User: What is the target?

Reply: Citramalate synthase from Gammaproteobacteria, possibly just one domain of it.

User: Here are the sequences.

Target: MARESRYEIETYLLHDIRVRAHRERAGDAWRVRVDVRRPNGEHCRRIEDDTPWPQAEQAVLEGFRLGRTLVNNGEC

Starting design, an 88-residue minibinder: SVREQARRYERRLEAYEDAIGDEKAELRSRRRQARRRARRAGRPGEAEAAAEAVQYSPGEQAQLERLQRESRELRRRYERFLRRHPGQ

Backbone model:
């Protein structure tokens, strides 16, 4: 069974939070990558998170949580 | 304001274009890795066939098509917005 990915994008406090949930093949746990961009479009941070999730939706939600935290804390 | 809304459209369109580009770049990277593996395994004559065999999965293809469709829909909305506010 094949590699899968799921991209989701949100705007949060004028930042773009871009989440890619991915797995190498069916049966693998899902992992997430997060990219945060500032209001001016400048790249701020990429997070490659190794926490495994059983569902793509869980990885996506964690990705948005991580991105929002960077924004809330002023790191982005 | 009209300018603020135009900037929101442009930023959102850019996000879609970047996501689409990232998916394409991931496939190219996987193909490069397939070539390198064939060469390291002592099969350089098979490198290009190995790269060509790397394709989007049906799920990845569906996701890419979703992003492209959403981007086109957003672009049409932005074009209508610009027509309603000429000179912006």

Where is the site?

Reply: Mostly on the target's strands, which present Y7, I9 and many arginines, including R18, R20, R33 and R37. The binder faces them with helices 1 and 3. Every structure and binding outcome here is a prediction, with no measurement behind it.

User: Binder D22 hydrogen-bonds to target Y7 and pairs with R33. Binder E23 touches S5 and Y7 and pairs with R20. Is predicted binding diminished in the D22L, E23W variant?

Reply: Yes, diminished, and no reliable pose emerges. Replacing acids with hydrophobic side chains may suit this arginine-rich patch poorly, but neither mutation can be singled out. The starting sequence remains the working design.

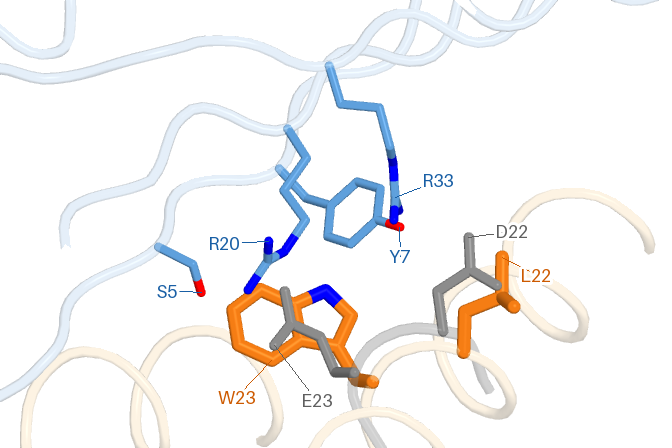
D22L and E23W laid onto the earlier pose near target S5, Y7, R20 and R33, with old side chains gray, new ones orange and target residues blue. Here and below, any dashes link polar atoms that lie close in one sampled model; a bond that most other predictions lack is treated as absent in the text.

User: Take E23H alone, changing that same neighbor of S5, Y7 and R20. Is this variant predicted to bind less well than the working design?

Reply: Yes, less well, so E23 stays. Its placement on the target is uncertain. Histidine's rigid, polar ring may fit badly where a flexible chain lies against Y7.

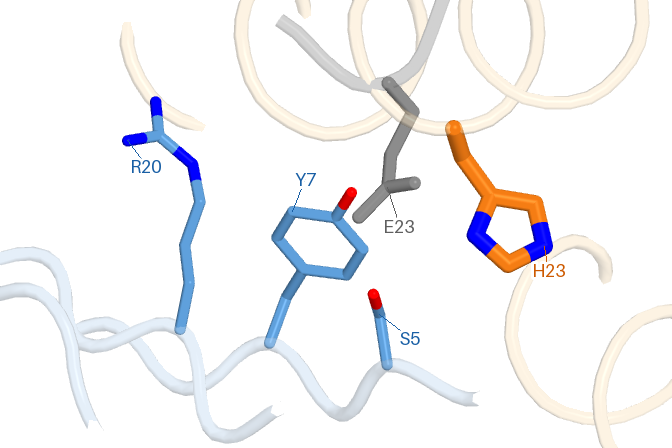
E23H with target S5, Y7 and R20.

User: Binder A19 rests against target Y7. Tighter or looser predicted binding after A19D?

Reply: Looser, with no dependable pose, and the mutation is dropped. A charge pressed against the aromatic ring would probably lose water without gaining a partner.

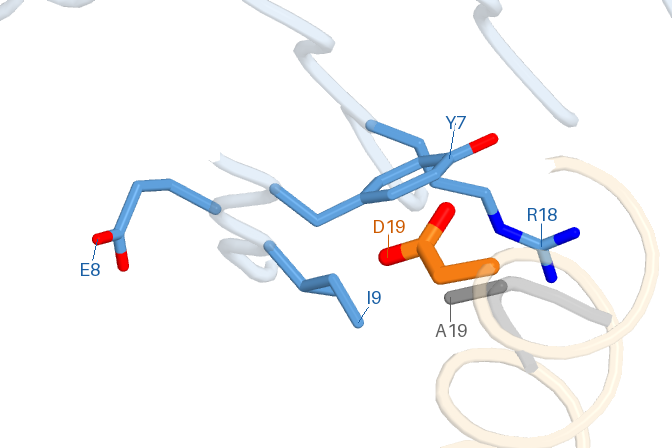
A19D laid onto the earlier pose, with target Y7, E8, I9 and R18.

User: In helix 3, binder Q63 lies against target R6 and hydrogen-bonds to the Y7 backbone. Say what Q63E does to the modelled interaction.

Reply: It tightens it, and E63 joins the working design. Glutamate keeps those contacts and also packs against S5. With nearly the same shape as glutamine, it may benefit from the positive surroundings, although no salt bridge appears.

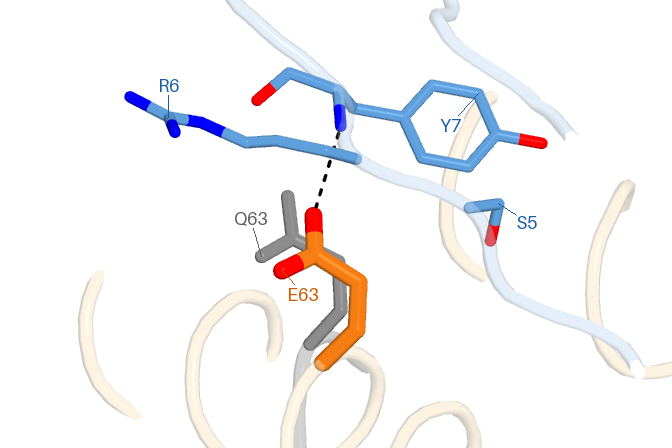
Q63E with target S5, R6 and Y7.

User: Binder D22 now lies against target Y7 and pairs with R33, while binder E26 pairs with R3. Is predicted binding diminished in the D22E, E26D variant?

Reply: No, it is enhanced, and both mutations carry forward. E22 keeps the old contacts and adds a salt bridge to R20, while D26 still pairs with R3. The longer reach at position 22 may help, but the two changes share the result.

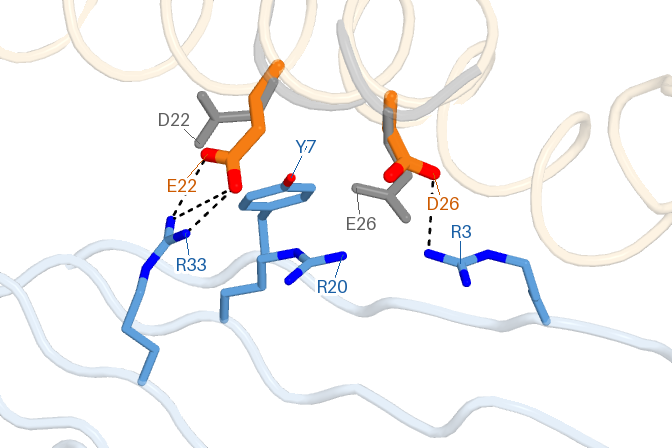
D22E and E26D with target R3, Y7, R20 and R33.

User: Back to binder A19, resting on target Y7. Is the A19M variant expected to bind less well than the working design?

Reply: No, it binds far better in the prediction, and M19 is kept. Methionine also packs on Y7, and its long, nonpolar chain plausibly covers the ring more fully, without the charge that aspartate brings.

Nearby contacts shift too. Binder R12 trades a hydrogen bond to the I9 backbone for one to T11, and D18 settles against target R18. Binder E14 loses its salt bridge to R18, A15 leaves I9, and E22 comes close to the like charge of target D35.

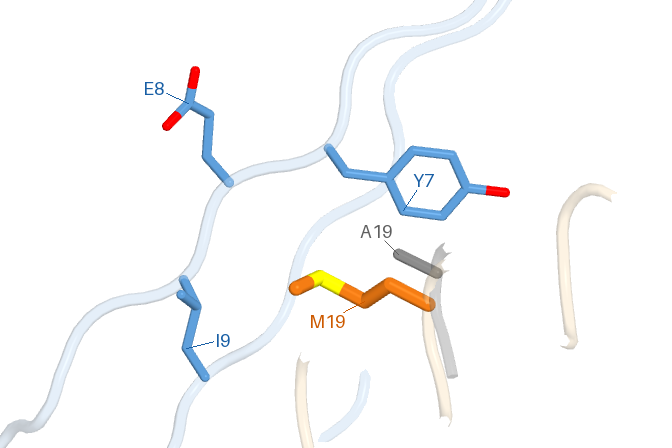
A19M with target Y7, E8 and I9.

User: Binder R66 hydrogen-bonds to the backbone of target Y7. Tighter or looser predicted binding after R66F?

Reply: Much looser, so R66 stays. Phenylalanine finds no steady contact, and packing is also lost between binder D18 and target R18 and between binder E63 and target S5. The ring cannot donate a hydrogen bond, which suggests that arginine's hold on the backbone helps seat helix 3.

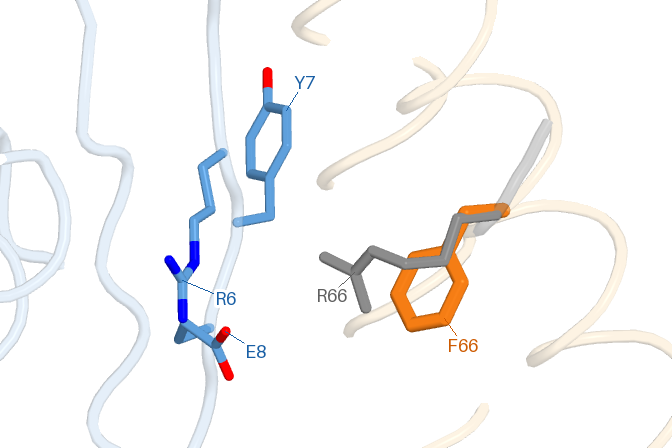
R66F with target R6, Y7 and E8.

User: Binder R12 touches target I9 and hydrogen-bonds to T11, and R66 holds the Y7 backbone. Say what R12Y with R66Y does to the modelled interaction.

Reply: It loosens it greatly, leaving no trustworthy pose, and neither is kept. Given the phenylalanine result, losing R66 could be enough, but the effect of R12Y cannot be separated out.

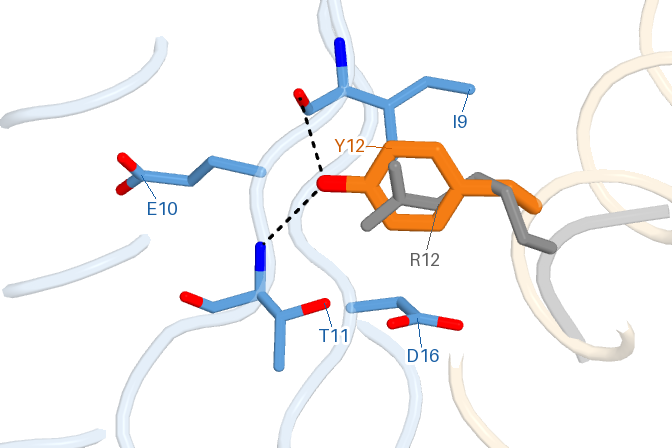
R12Y with target I9, E10, T11 and D16.

User: In the working design, binder E23 hydrogen-bonds to target S5 and Y7, packs on Y7 and pairs with R20. Is predicted binding diminished in the E23M variant?

Reply: No, it is about the same, and the working design keeps E23. Methionine retains only the packing on Y7. Meanwhile binder E22 gains packing and a hydrogen bond with Y7, moving away from target D35 and R46. Binder R66 pairs with E8, and D18 stops packing on R18.

These shifts may offset the lost polar contacts. The charge at position 23 is evidently dispensable in this setting, and a flexible chain against Y7 may matter more.

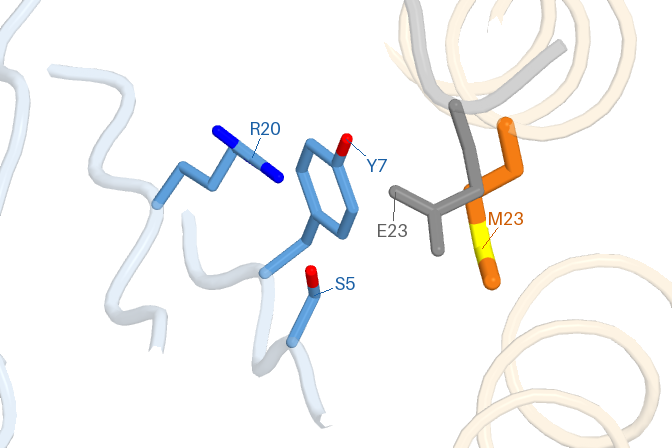
E23M with target S5, Y7 and R20.

User: Binder R11 pairs with target D16 and hydrogen-bonds to the L14 backbone. Is the R11L variant predicted to bind less well than the working design?

Reply: No, about as well, and it is not adopted. Leucine only grazes D16, P39, N40 and G41. However, binder R12 takes over the salt bridge to D16, and binder R7 reaches the N40 backbone. Neighboring arginines seem able to cover for the loss.

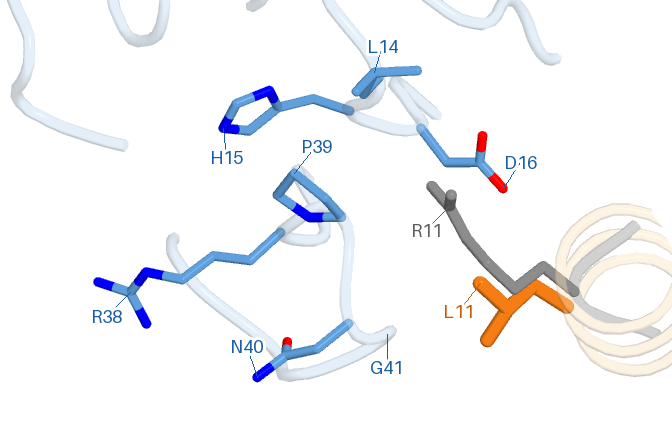
R11L with target L14, H15, D16, R38, P39, N40 and G41.

User: Binder E23 contacts target S5, Y7 and R20, while binder G59 just brushes E4. Tighter or looser predicted binding after E23Q with G59L?

Reply: Looser, and both are dropped. L59 packs against E4, but Q23 makes only faint contact with S5 and Y7. Binder D26 loses its salt bridge to R20, D18 no longer packs on R18, and E22 moves away from D35. Since methionine is tolerated at 23, lost charge alone is an unlikely explanation. Weaker packing on Y7 or added bulk at 59 could be responsible.

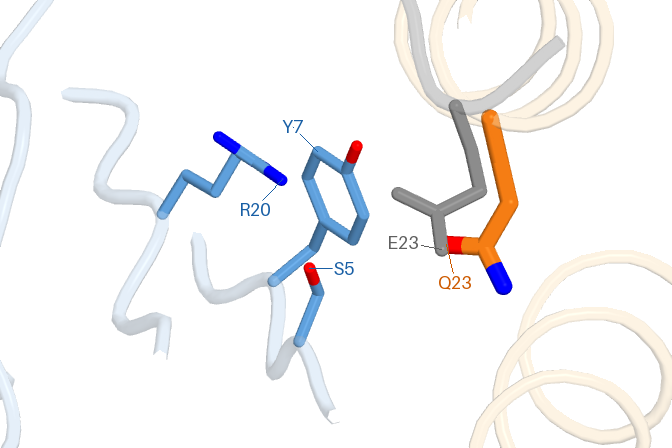
E23Q with target S5, Y7 and R20.

User: Binder R12 lies against target I9 and hydrogen-bonds to T11. Say what R12L does to the modelled interaction.

Reply: Nothing notable; the interaction holds, and R12 stays. Leucine keeps the I9 packing without the hydrogen bond, and elsewhere binder S57 touches target A2. An aliphatic contact with I9 appears to be enough here.

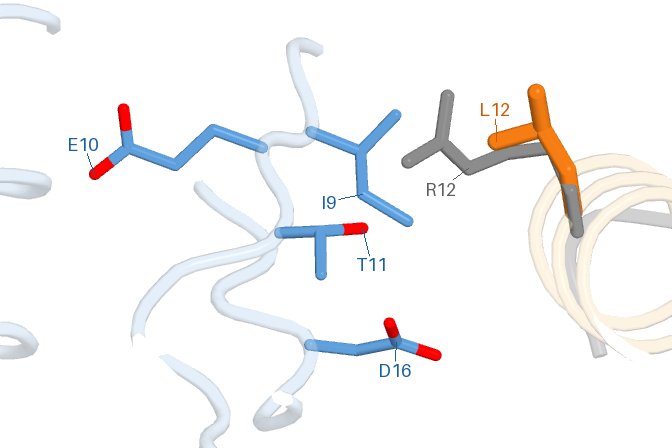
R12L with target I9, E10, T11 and D16.

User: Binder E23 contacts target S5, Y7 and R20. Binder E63 packs along S5, R6 and Y7 and hydrogen-bonds to the Y7 backbone. Is predicted binding diminished in the E23R, E63L variant?

Reply: Yes, greatly diminished, with no credible pose, so neither carries forward. Arginine would put a positive charge beside R20, and leucine cannot make the side-chain hydrogen bond. Either or both could account for the drop.

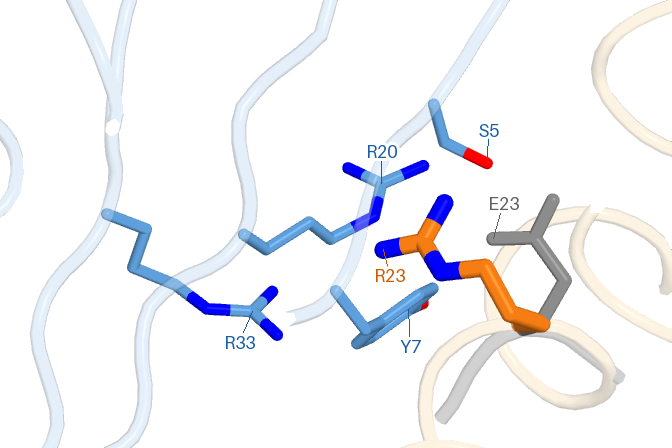
E23R laid onto the earlier pose, with target S5, Y7, R20 and R33.

User: Now E63F alone, at that same contact with S5, R6 and the Y7 backbone. Is this variant expected to bind less well than the working design?

Reply: Yes, far less well, and E63 stays. The prediction settles on no clear arrangement. Glutamine and glutamate both hydrogen-bond to the target backbone here, whereas a bulky nonpolar ring would probably block it from water and offer no bond in return.

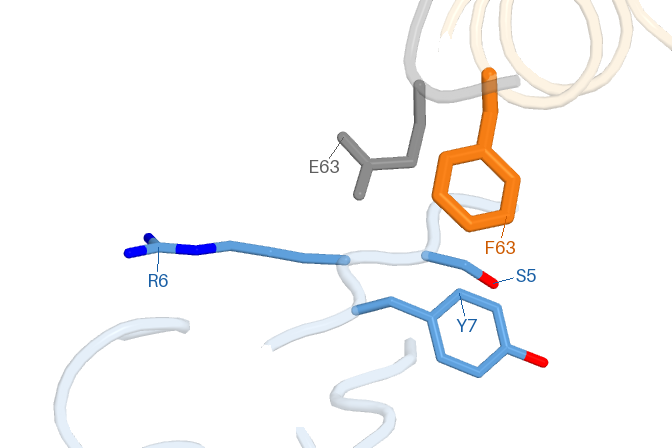
E63F with target S5, R6 and Y7.

User: Binder E22 pairs with target R33 and R46, close to D35, and E63 lies along S5 to Y7. Tighter or looser predicted binding after E22W with E63D?

Reply: Much looser, and both are set aside. W22 packs on Y7 but forms no salt bridges. The shorter D63 keeps R6 and the backbone hydrogen bond, yet stops packing on S5 and Y7. Binder E23 loses its hydrogen bonds to Y7 and D18 its pairing with R37, though R66 gains one with E8. The disturbance is widespread, and either mutation may contribute.

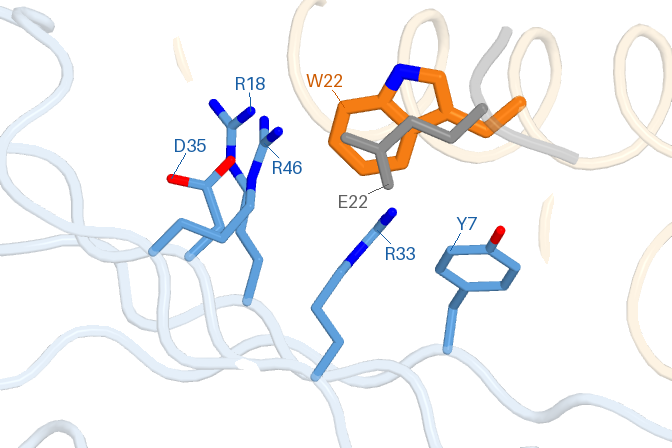
E22W with target Y7, R18, R33, D35 and R46.

User: Binder E22 pairs with target R33 and R46, and E23 contacts S5, Y7 and R20. Say what E22W with E23M does to the modelled interaction.

Reply: It loosens it greatly, and the working design is unchanged. W22 spreads over Y7, R20, R33 and D35, and M23 packs on Y7, but neither can form a salt bridge. Because E23M alone is tolerated, the cost likely comes from tryptophan at 22 or from removing both acids at once. Extra packing does not seem to replace charge pairing here.

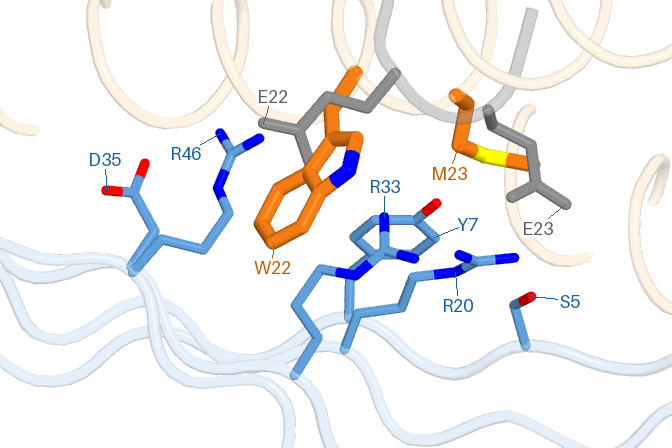
E22W and E23M with target S5, Y7, R20, R33, D35 and R46.

User: Consider binder R66, with its hydrogen bond to the target Y7 backbone. Is predicted binding diminished in the R66D variant?

Reply: Yes, sharply, with no convincing pose, so R66 is retained. Aspartate is short, cannot donate that hydrogen bond and may be repelled by target E8. As with phenylalanine, the loss of a long donor is a likely cause.

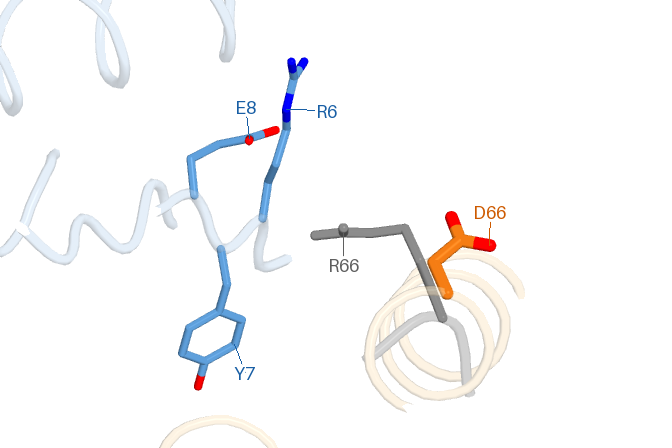
R66D with target R6, Y7 and E8.

User: Which design is best overall?

Reply: The one carrying A19M, D22E, E26D and Q63E. It is predicted to bind far better than the start, with a confidently modelled interface.

Final design: SVREQARRYERRLEAYEDMIGEEKADLRSRRRQARRRARRAGRPGEAEAAAEAVQYSPGEQAELERLQRESRELRRRYERFLRRHPGQ

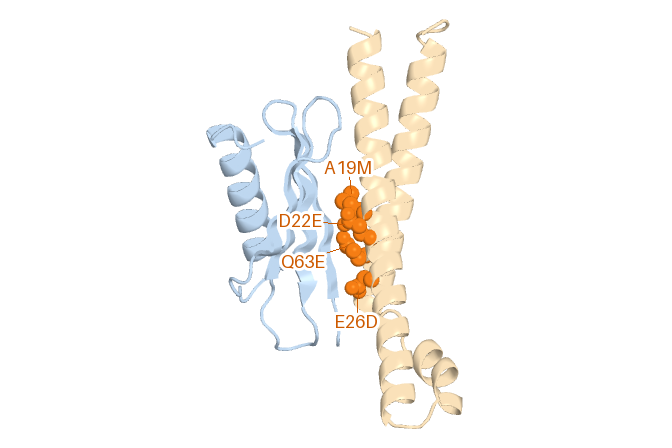
The whole final complex, with the target pale blue, the binder pale orange and side chains that differ from the start as orange spheres.

User: What does this target want from a binder?

Reply: The predictions favor a binder built around target Y7. Methionine at binder position 19 gives the clearest gain against that residue, with E23 and L67 packing alongside. The Y7 backbone wants polar partners of sufficient reach: glutamate at 63 and arginine at 66.

Around this center, the favored design meets target arginines with acids: D18 with R18 and R37, E22 with R33 and R46, E23 and D26 with R20, and E60 with R3. Not every polar contact is essential, since methionine at 23 and leucine at 11 or 12 are each tolerated, though without gain.

The predictions argue against aspartate at 19 or 66, phenylalanine at 63 or 66, and histidine at 23. Replacing both acids at 22 and 23 with hydrophobic residues also fares poorly, as does tryptophan at 22, though it appears only alongside other mutations.